# Design review: a nanobody against a phasin domain-containing protein

A single histidine sits among the acidic, basic and hydrophobic side chains of a largely helical site on this target, a phasin domain-containing protein from Pseudomonadota. The binder is a nanobody (VHH). All structures here are computer models, and every effect on binding is a prediction drawn from them, not a measurement.

Target sequence: MTDFAPVQEKLTAIMTAHTDYAKGSFEANKQYFAKLATLKTPDEAIQLTTDHMKSARETFVAEAKKIGELYKTFLHGSLTF

Starting nanobody: QVQLVETGGGLVQAGGSLRLSCAASGSTSSFYSMGWFRQAPGKEREFVATISRYTGSTYYADSVKGRFTISRDNGKNMVYLQMHSLKPEDTAIYYCAADYLNYADKARFVDYWGQGTQVTVSS

Backbone model:
């Protein structure tokens, strides 16, 4: 069963998820480089970079899973009309 | 513009409980780290607790372990601090903290601060 309003809702959720990930990644990178510029020791820089890479990887994996589930929900609903 | 607004502070007797809430607005994406710091009169702002967005991993200052619980509602950009077994030493202004990175346990690396909410524990 396909109702146009639920299709628009699901497409909006997919678009929002992509936009949210892009904005969050941009802000995380901006803050990373701003903080990096204030450091005085190599050990601090290594720690900051390692933490950034870890959080960026966790964010990517989690957002990819979320977006994938939104696409599955959209396709499942569209195929059952 | 990002704003963090704390609620739930107040006066409570020693041994009592309080729940603090923090709502984030002005951002269309969730922060990676959200958490709490506190500042007692004449002291530096100190870390209390933090929680990560995706794994829900929590980290607590030793002084509050076992008594405080941090939790998070990513859908509403909310973070909560449930405080039990409160002591007069817990008296402070409690600040919500948010960070797009994995370092909210260090005050100098916090991206955004709330205005603070007073918690007073009487003996």
């Amino acid at each position: 069963m396909t109702d146009f309003a639920p299709v628009q809702e699901k497409l909006t959720a997919i678009m929002t998820a992509h936009t949210d990930y892009a904005k969050g990644s941009f802000e995380a990178n901006k803050q990373y480089f701003a903080k990096l510029a204030t450091l005085k020791t190599p050990d601090e820089a290594i720690q900051l970079t390692t933490d950034h890479m870890k959080s960026a990887r966790e964010t990517f994996v989690a957002e990819a899973k979320k977006i994938g589930e939104l696409y599955k929900t959209f396709l499942h609903g569209s195929l059952t009309f | 513009q990002v704003q963090l607004v704390e609620t739930g502070g107040g006066l409570v007797q020693a041994g009592g409980s309080l729940r603090l809430s923090c709502a984030a607005s002005g951002s269309t994406s969730s922060f990676y780290s959200m958490g709490w710091f506190r500042q007692a009169p004449g002291k530096e702002r100190e870390f209390v607790a933090t929680i990560s967005r995706y794994t829900g991993s929590t980290y607590y200052a030793d002084s509050v372990k076992g008594r405080f619980t941090i939790s998070r509602d990513n859908g509403k950009n909310m973070v909560y601090l449930q405080m039990h077994s409160l002591k007069p030493e817990d008296t402070a202004i409690y600040y919500c903290a948010a960070d797009y990175l994995n370092y909210a346990d260090k005050a100098r690396f916090v991206d955004y601060w709330g205005q603070g909410t007073q918690v007073t524990v009487s003996s």

Residues are numbered sequentially along each chain, without an antibody numbering scheme. Each design is built from and compared with the parent sequence, meaning the best one so far. The first parent is the starting nanobody, which the model cannot place reliably on the target.

## 1. An edit in CDR2

With S to N at position 52, the design ranks about level with the parent sequence. The binder's N52 only grazes the target's E58, apparently too little to matter, and the edit is not kept.

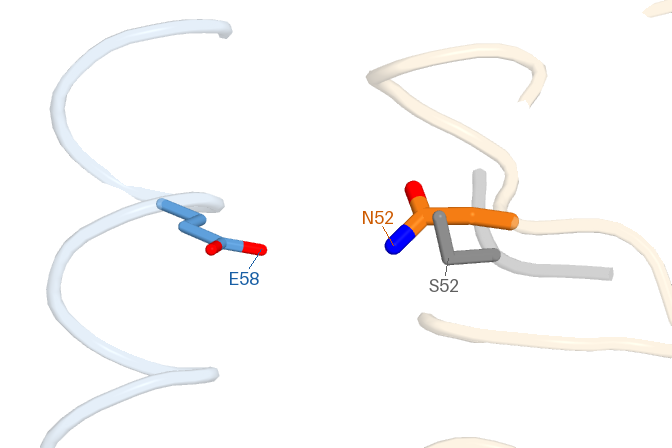
S to N at position 52 beside the target's E58, with the old side chain gray, the new one orange and target residues blue, as in all close-ups. Each close-up shows one of several predicted models, with close polar atoms joined by dashes; the text goes by what most predictions agree on, which may be fewer bonds.

## 2. Edits in CDR1 and CDR3

F to Y at position 31, L to E at position 101 and N to S at position 102 together outperform the parent sequence by a wide margin in silico. The binder now has a defined pose. Its Y31 lies against the target's D20, G24, T59 and E63 and hydrogen-bonds to the backbone of Y21. Its E101 forms a salt bridge with the target's K35, hydrogen-bonds to H52 and rests against L48 and D51, while its S102 only brushes the target's S55.

The new hydroxyl and carboxylate plausibly fix the loops in ways that phenylalanine and leucine cannot, though this design does not separate their effects. All three edits carry forward.

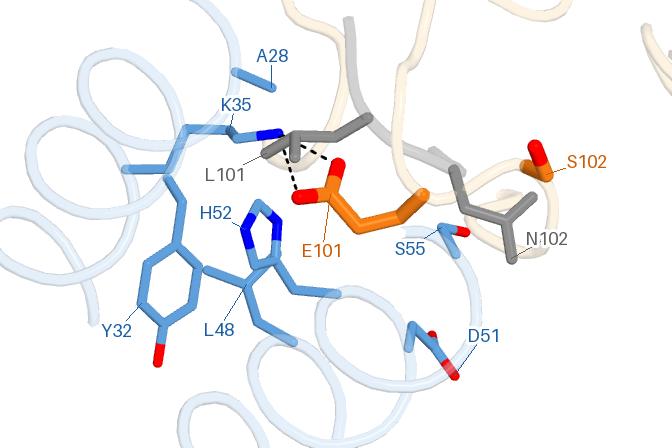
L to E at position 101 and N to S at position 102, with target residues including K35, H52 and S55.

## 3. Edits in CDR1 and CDR3

A design with T to A at position 28, Y to H at position 32 and Y to L at position 100 ranks worse. The binder's T28 had hydrogen-bonded to the target's E27, which alanine's side chain cannot do. The binder's Y100 had covered the target's A28, H52, S55 and A56, whereas leucine meets only Q31. The pose moves, and the binder's Y31 loses its backbone bond to the target. A new hydrogen bond from the binder's H32 to the target's T59 apparently fails to compensate, so the parent sequence stays.

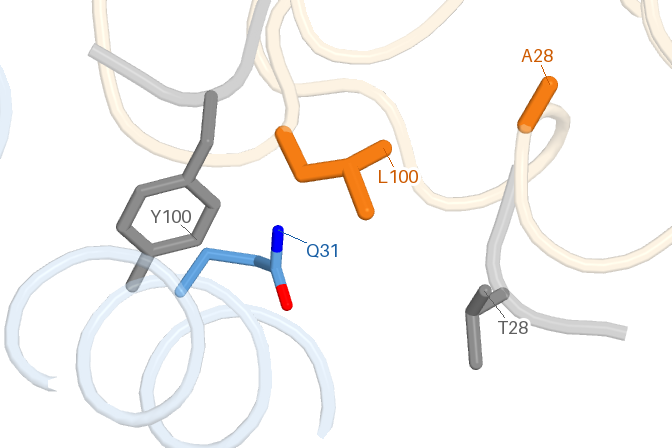
Y to L at position 100 and T to A at position 28, with the target's Q31 and the old binder laid onto the new pose.

## 4. Edits in CDR2 and CDR3

Combining S to N at position 52, D to T at position 99 and V to I at position 110 gives what is expected to be a stronger binder. None of the new side chains makes more than glancing contact. Elsewhere, the binder's Y100 settles against the target's E27 and Q31, and its E101 gains a bond to the backbone of the target's H52, while its T28 loses a hydrogen bond. The benefit may be indirect, through the shape of CDR3, and cannot be assigned to one edit. This becomes the parent sequence.

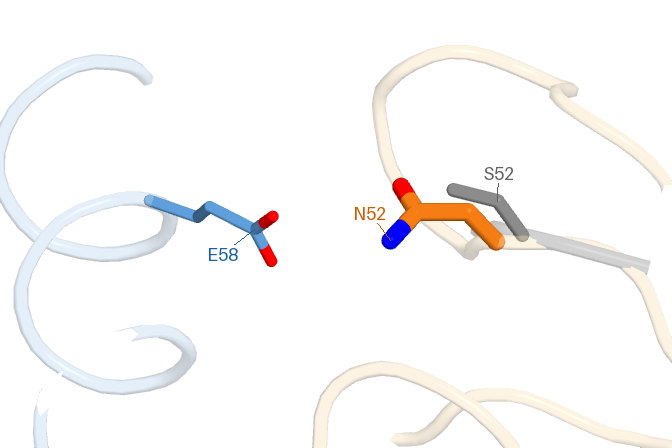
S to N at position 52, shown with the target's E58.

## 5. An edit in CDR3

K to I at position 106 underperforms in silico. The binder's lysine lies along the target's Q47, which isoleucine hardly reaches. A long, flexible side chain probably suits this polar neighbor better than a short, branched one. Although the binder's S102 gains a hydrogen bond to the target's D51, the edit is dropped.

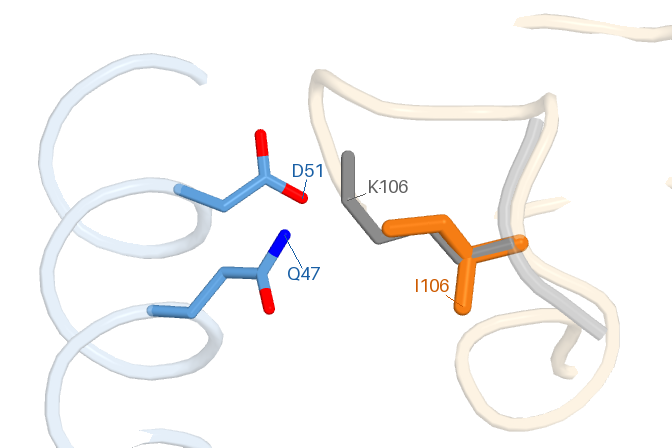
K to I at position 106, with the target's Q47 and D51.

## 6. Edits in CDR2 and CDR3

With Y to D at position 54, Y to R at position 100 and Y to R at position 112, the design ranks far worse. No reliable pose remains. In the parent sequence, which is retained, Y54 covers the target's E58, T59 and A62, Y100 covers E27, A28 and Q31, and Y112 hydrogen-bonds to E27. Replacing these rings with charges likely costs much of that fit, and an aspartate could also be repelled by the target's E58.

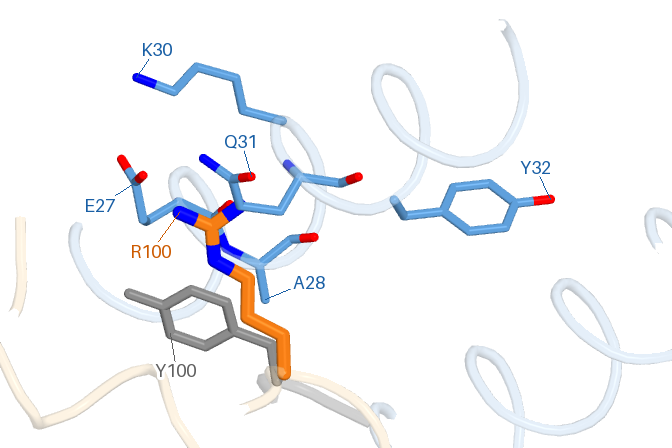
Y to R at position 100, laid onto the earlier design's pose, with target residues including E27, A28 and Q31.

## 7. An edit in CDR2

N to E at position 52 is expected to make a weaker binder. The glutamate gains a salt bridge with the target's K54 but also sits close to its negatively charged E58, which the neutral asparagine merely grazed. That repulsion may cancel the gain, and the binder's D111 and Y112 lose contacts as well. The parent sequence keeps N52.

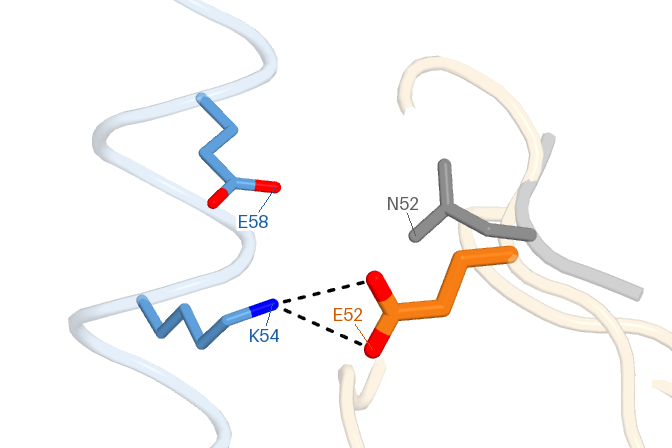
N to E at position 52, with the target's K54 and E58.

## 8. Edits in CDR1 and CDR3

Y to F at position 31, E to L at position 101 and S to T at position 102 underperform heavily in silico. Without the hydroxyl, the binder's F31 holds no steady contact. Its L101 still fits against the target's L48 and H52 but cannot pair with K35 or hydrogen-bond through its side chain. Its T102 gains bonds to the target's D51, yet these seem a poor exchange for the lost polar anchors. The design is set aside.

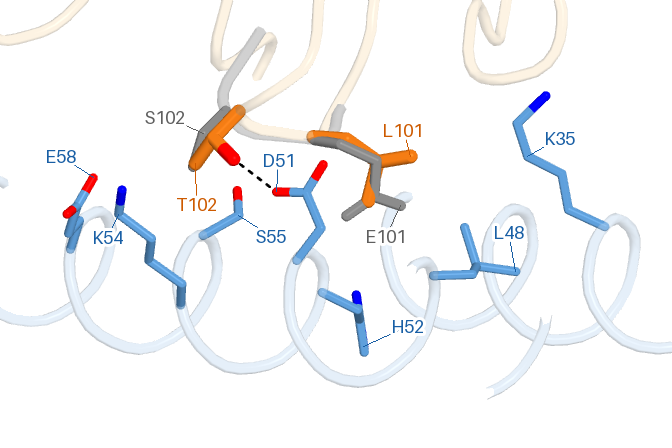
E to L at position 101 and S to T at position 102, with target residues including K35, D51 and H52.

## 9. Edits in CDR3

The design carrying F to Y at position 109, D to Y at position 111 and Y to W at position 112 ranks far below the parent sequence. The model can no longer place it with confidence. In the parent, F109 nestles against the target's L39, Q47 and L48, and D111 forms a salt bridge with K35. Every replacement is larger and one removes a charge, so crowding and the missing salt bridge are both possible causes. None is kept.

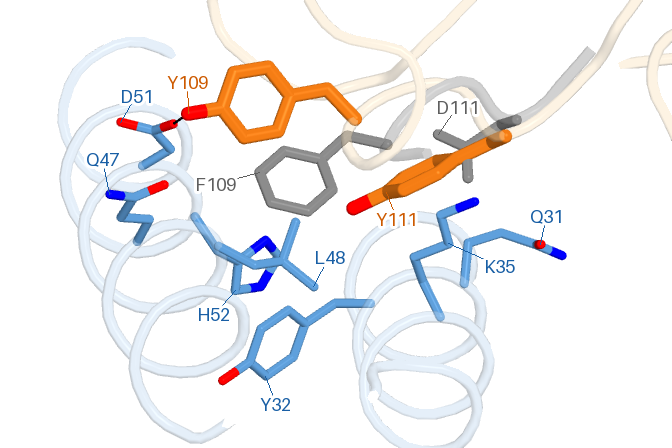
F to Y at position 109 and D to Y at position 111, with target residues including K35, Q47 and L48.

## 10. An edit in CDR3

E to Q at position 101 is expected to give a much weaker binder. Glutamine has nearly the same shape, and it preserves the contact with the target's L48 and H52 and the bond to the H52 backbone. It loses the salt bridge with the target's K35 and the hydrogen bond to the histidine side chain. Because the edit stands alone, it is good evidence that the carboxylate itself matters. E101 stays in the parent sequence.

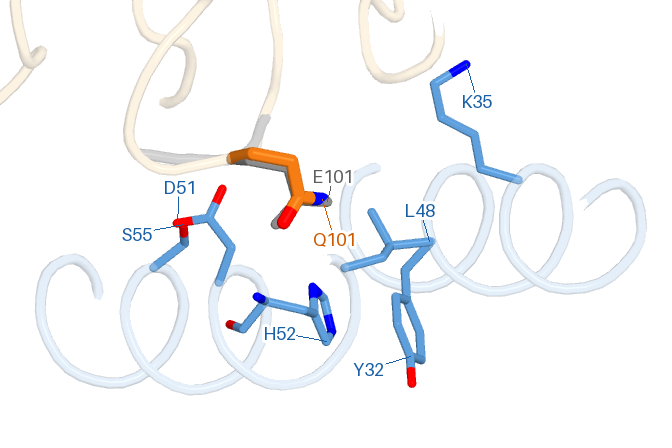
E to Q at position 101, with target residues including K35, L48 and H52.

## 11. Edits in CDR1, CDR2 and CDR3

Y to A at position 31, Y to F at position 54 and Y to F at position 100 rank far worse together. The binder's F100 reproduces the tyrosine's contacts, and its F54 still lies on the target's T59 and A62. Its A31, however, loses the whole network around the target's D20, Y21 and E63. That makes position 31 the likeliest cause, though it is not isolated and the binder's E101 also loses a hydrogen bond. The parent sequence is unchanged.

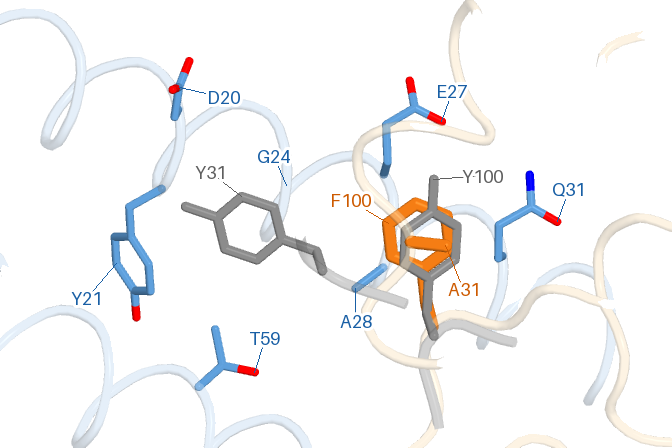
Y to F at position 100 and Y to A at position 31, with target residues including D20, Y21, E27 and Q31.

## 12. Edits in CDR3

With Y to T at position 100, F to I at position 109 and Y to E at position 112, the design underperforms severely in silico. It has no dependable pose and is discarded. The smaller, branched side chains probably cannot cover what the rings did, around the target's A28 for position 100 and its L39 and L48 for position 109. The new glutamate also replaces a hydrogen-bond partner of the target's E27 with a like charge.

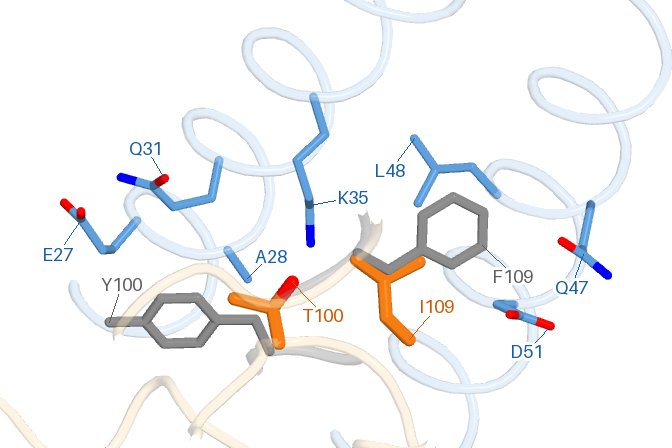
Y to T at position 100 and F to I at position 109, laid onto the earlier design's pose, with target residues including A28, Q31 and L48.

## 13. Edits in CDR1 and CDR3

A much weaker binder is expected from T to E at position 28, E to D at position 101 and R to F at position 108. The binder's D101 still hydrogen-bonds to the target's H52 but no longer pairs with K35 or touches L48, suggesting that aspartate is too short. The binder's F108 meets the target's L39 and E44 but gives up arginine's salt bridge with E44 and bond to Q47. Position 28 loses its contact too, and the edits are dropped.

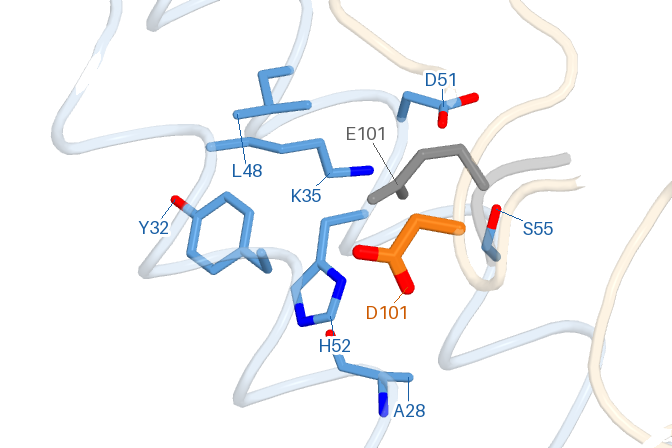
E to D at position 101, with target residues including K35, L48 and H52.

## 14. An edit in CDR1

Y to M at position 32 outperforms the parent sequence in silico. Neither side chain touches the target steadily, so direct contacts do not explain the result. The binder's T28 regains contact with the target's K23 and E27, while its Y112 loses the bond to E27. Methionine may let CDR1 settle differently, and the design becomes the parent sequence.

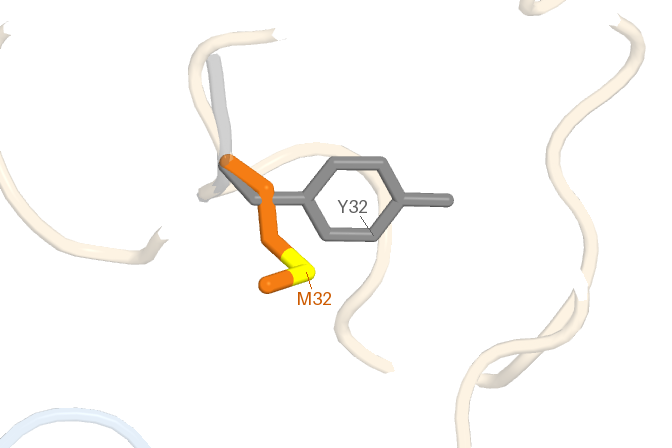
Y to M at position 32, with no target residue close enough to be drawn.

## 15. Edits in CDR3

E to D at position 101, F to L at position 109 and Y to F at position 112 produce a design that ranks far worse. The binder's D101 bonds to the target's H52 and S55 but again misses K35. Its L109 keeps a backbone bond to the target's K35 but trades the L39, Q47 and L48 patch for D51. The pose shifts and CDR1 loses some contacts, as if the shorter side chains seat the binder differently. The parent sequence stands.

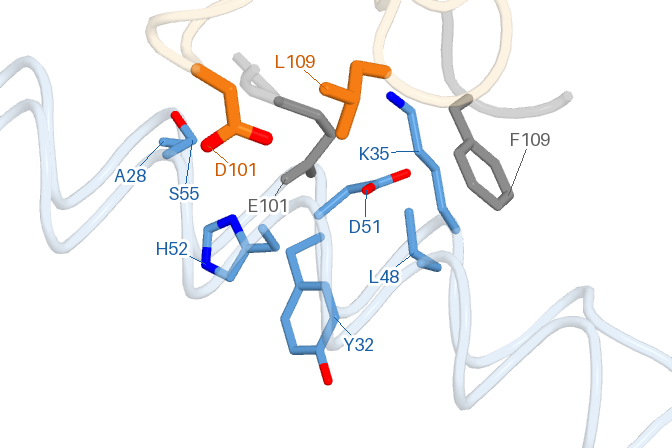
E to D at position 101 and F to L at position 109, with target residues including K35, L48, D51 and H52.

## 16. Edits in CDR2 and CDR3

Y to N at position 54, Y to S at position 100 and E to Q at position 101 are expected to weaken binding greatly. The model finds no convincing pose. Glutamine at position 101 is already costly alone, and small polar side chains probably cannot replace the rings that lie on the target's T59 and A28. These edits are not carried forward.

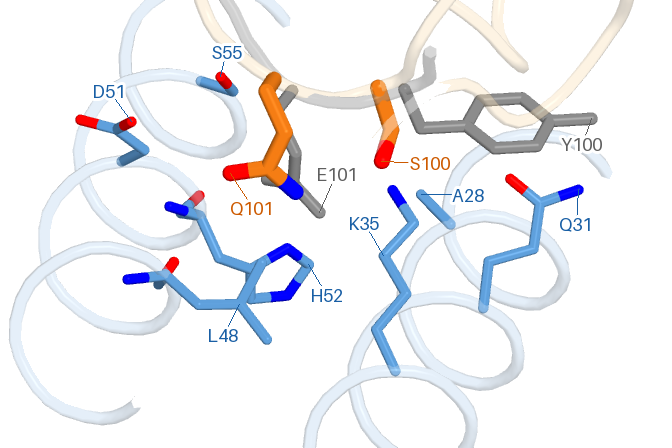
E to Q at position 101 and Y to S at position 100, with target residues including A28, Q31, K35 and H52.

## 17. An edit in CDR3

Y to R at position 112 ranks far below the parent sequence. The binder's tyrosine only skims the target's Q31, and arginine makes no steady contact, so the local change explains little. The binder's T28 also comes away from the target's K23, G24 and E27, which hints at an indirect effect on how the loops sit. Y112 is retained.

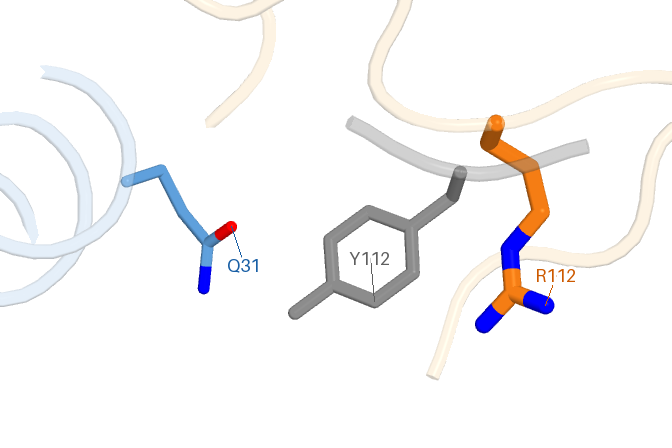
Y to R at position 112, with the target's Q31.

## 18. Edits in CDR2 and CDR3

The design with Y to P at position 54, F to L at position 109 and Y to L at position 112 underperforms in silico. Proline only grazes the surface that the binder's Y54 covered and cannot make its hydrogen bond to the target's T59. The binder's L109 again moves from the target's L39 and L48 to D51, and the pose shifts. Its E101 gains a bond to the target's S55, but the lost aromatic contacts seem to count for more. The parent sequence remains.

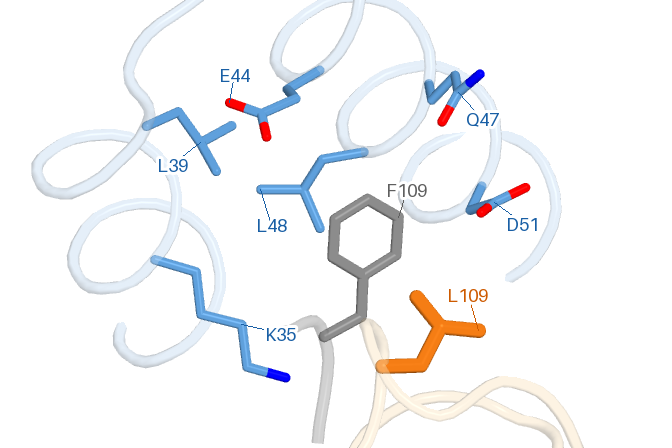
F to L at position 109, with target residues including L39, L48 and D51.

## 19. Edits in CDR1, CDR2 and CDR3

Y to M at position 31, Y to R at position 54 and F to I at position 109 are expected to yield a far weaker binder. The binder's M31 makes no steady contact, and its I109 meets only the target's D51. In a shifted pose, its R54 forms a salt bridge with the target's E63 but also approaches the positive K66. As in design 7, a new charge meets both a partner and a like charge, though here the other edits may explain the loss. The design is not kept.

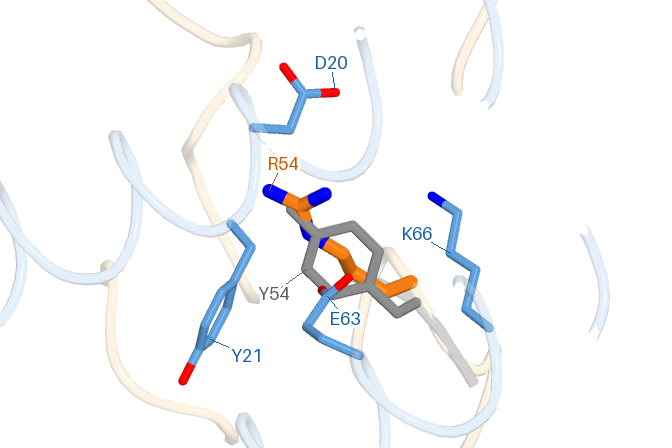
Y to R at position 54, with the target's D20, Y21, E63 and K66 and the old binder laid onto the new pose.

## The best design

Design 14 is the best overall, combining its own edit with those of designs 2 and 4. It ranks far better than the starting nanobody, and its interface is predicted with confidence.

Final nanobody: QVQLVETGGGLVQAGGSLRLSCAASGSTSSYMSMGWFRQAPGKEREFVATINRYTGSTYYADSVKGRFTISRDNGKNMVYLQMHSLKPEDTAIYYCAATYESYADKARFIDYWGQGTQVTVSS

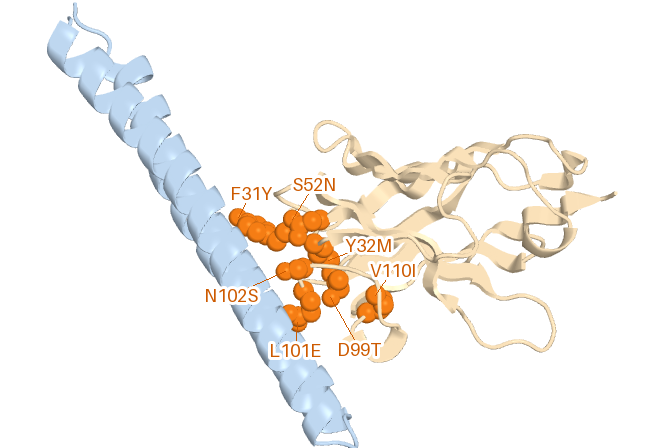
The whole final complex, with the target pale blue, the binder pale orange and side chains that differ from the start as orange spheres.

## What this target wants from a binder

The predictions favor glutamate at binder position 101, where it has both the charge and the length to join the target's K35 and H52. Glutamine fails to substitute on its own, and every design tried with aspartate or leucine there ranks far worse. They also favor tyrosine at position 31, bonded to the backbone of the target's D20 and Y21. Phenylalanine, alanine and methionine all lose that contact, although none is tested alone.

Designs with several edits suggest keeping aromatic rings at binder positions 54, 100 and 109. These lie, respectively, on the target's T59 and A62, on its E27, A28 and Q31, and on its L39 and L48. Around them, the modelled interface pairs the binder's D111 with the target's K35, R108 with E44 and K106 with Q47. The binder's N52 and S102 hydrogen-bond to the target's E58, and its T28 rests on the target's K23, G24 and E27.

The predictions argue against shrinking those rings, enlarging positions 109, 111 and 112 together, or placing an acid at position 52 beside the target's E58. Positions with little direct contact also deserve care, since the models favor methionine over tyrosine at binder position 32 and strongly disfavor arginine at position 112.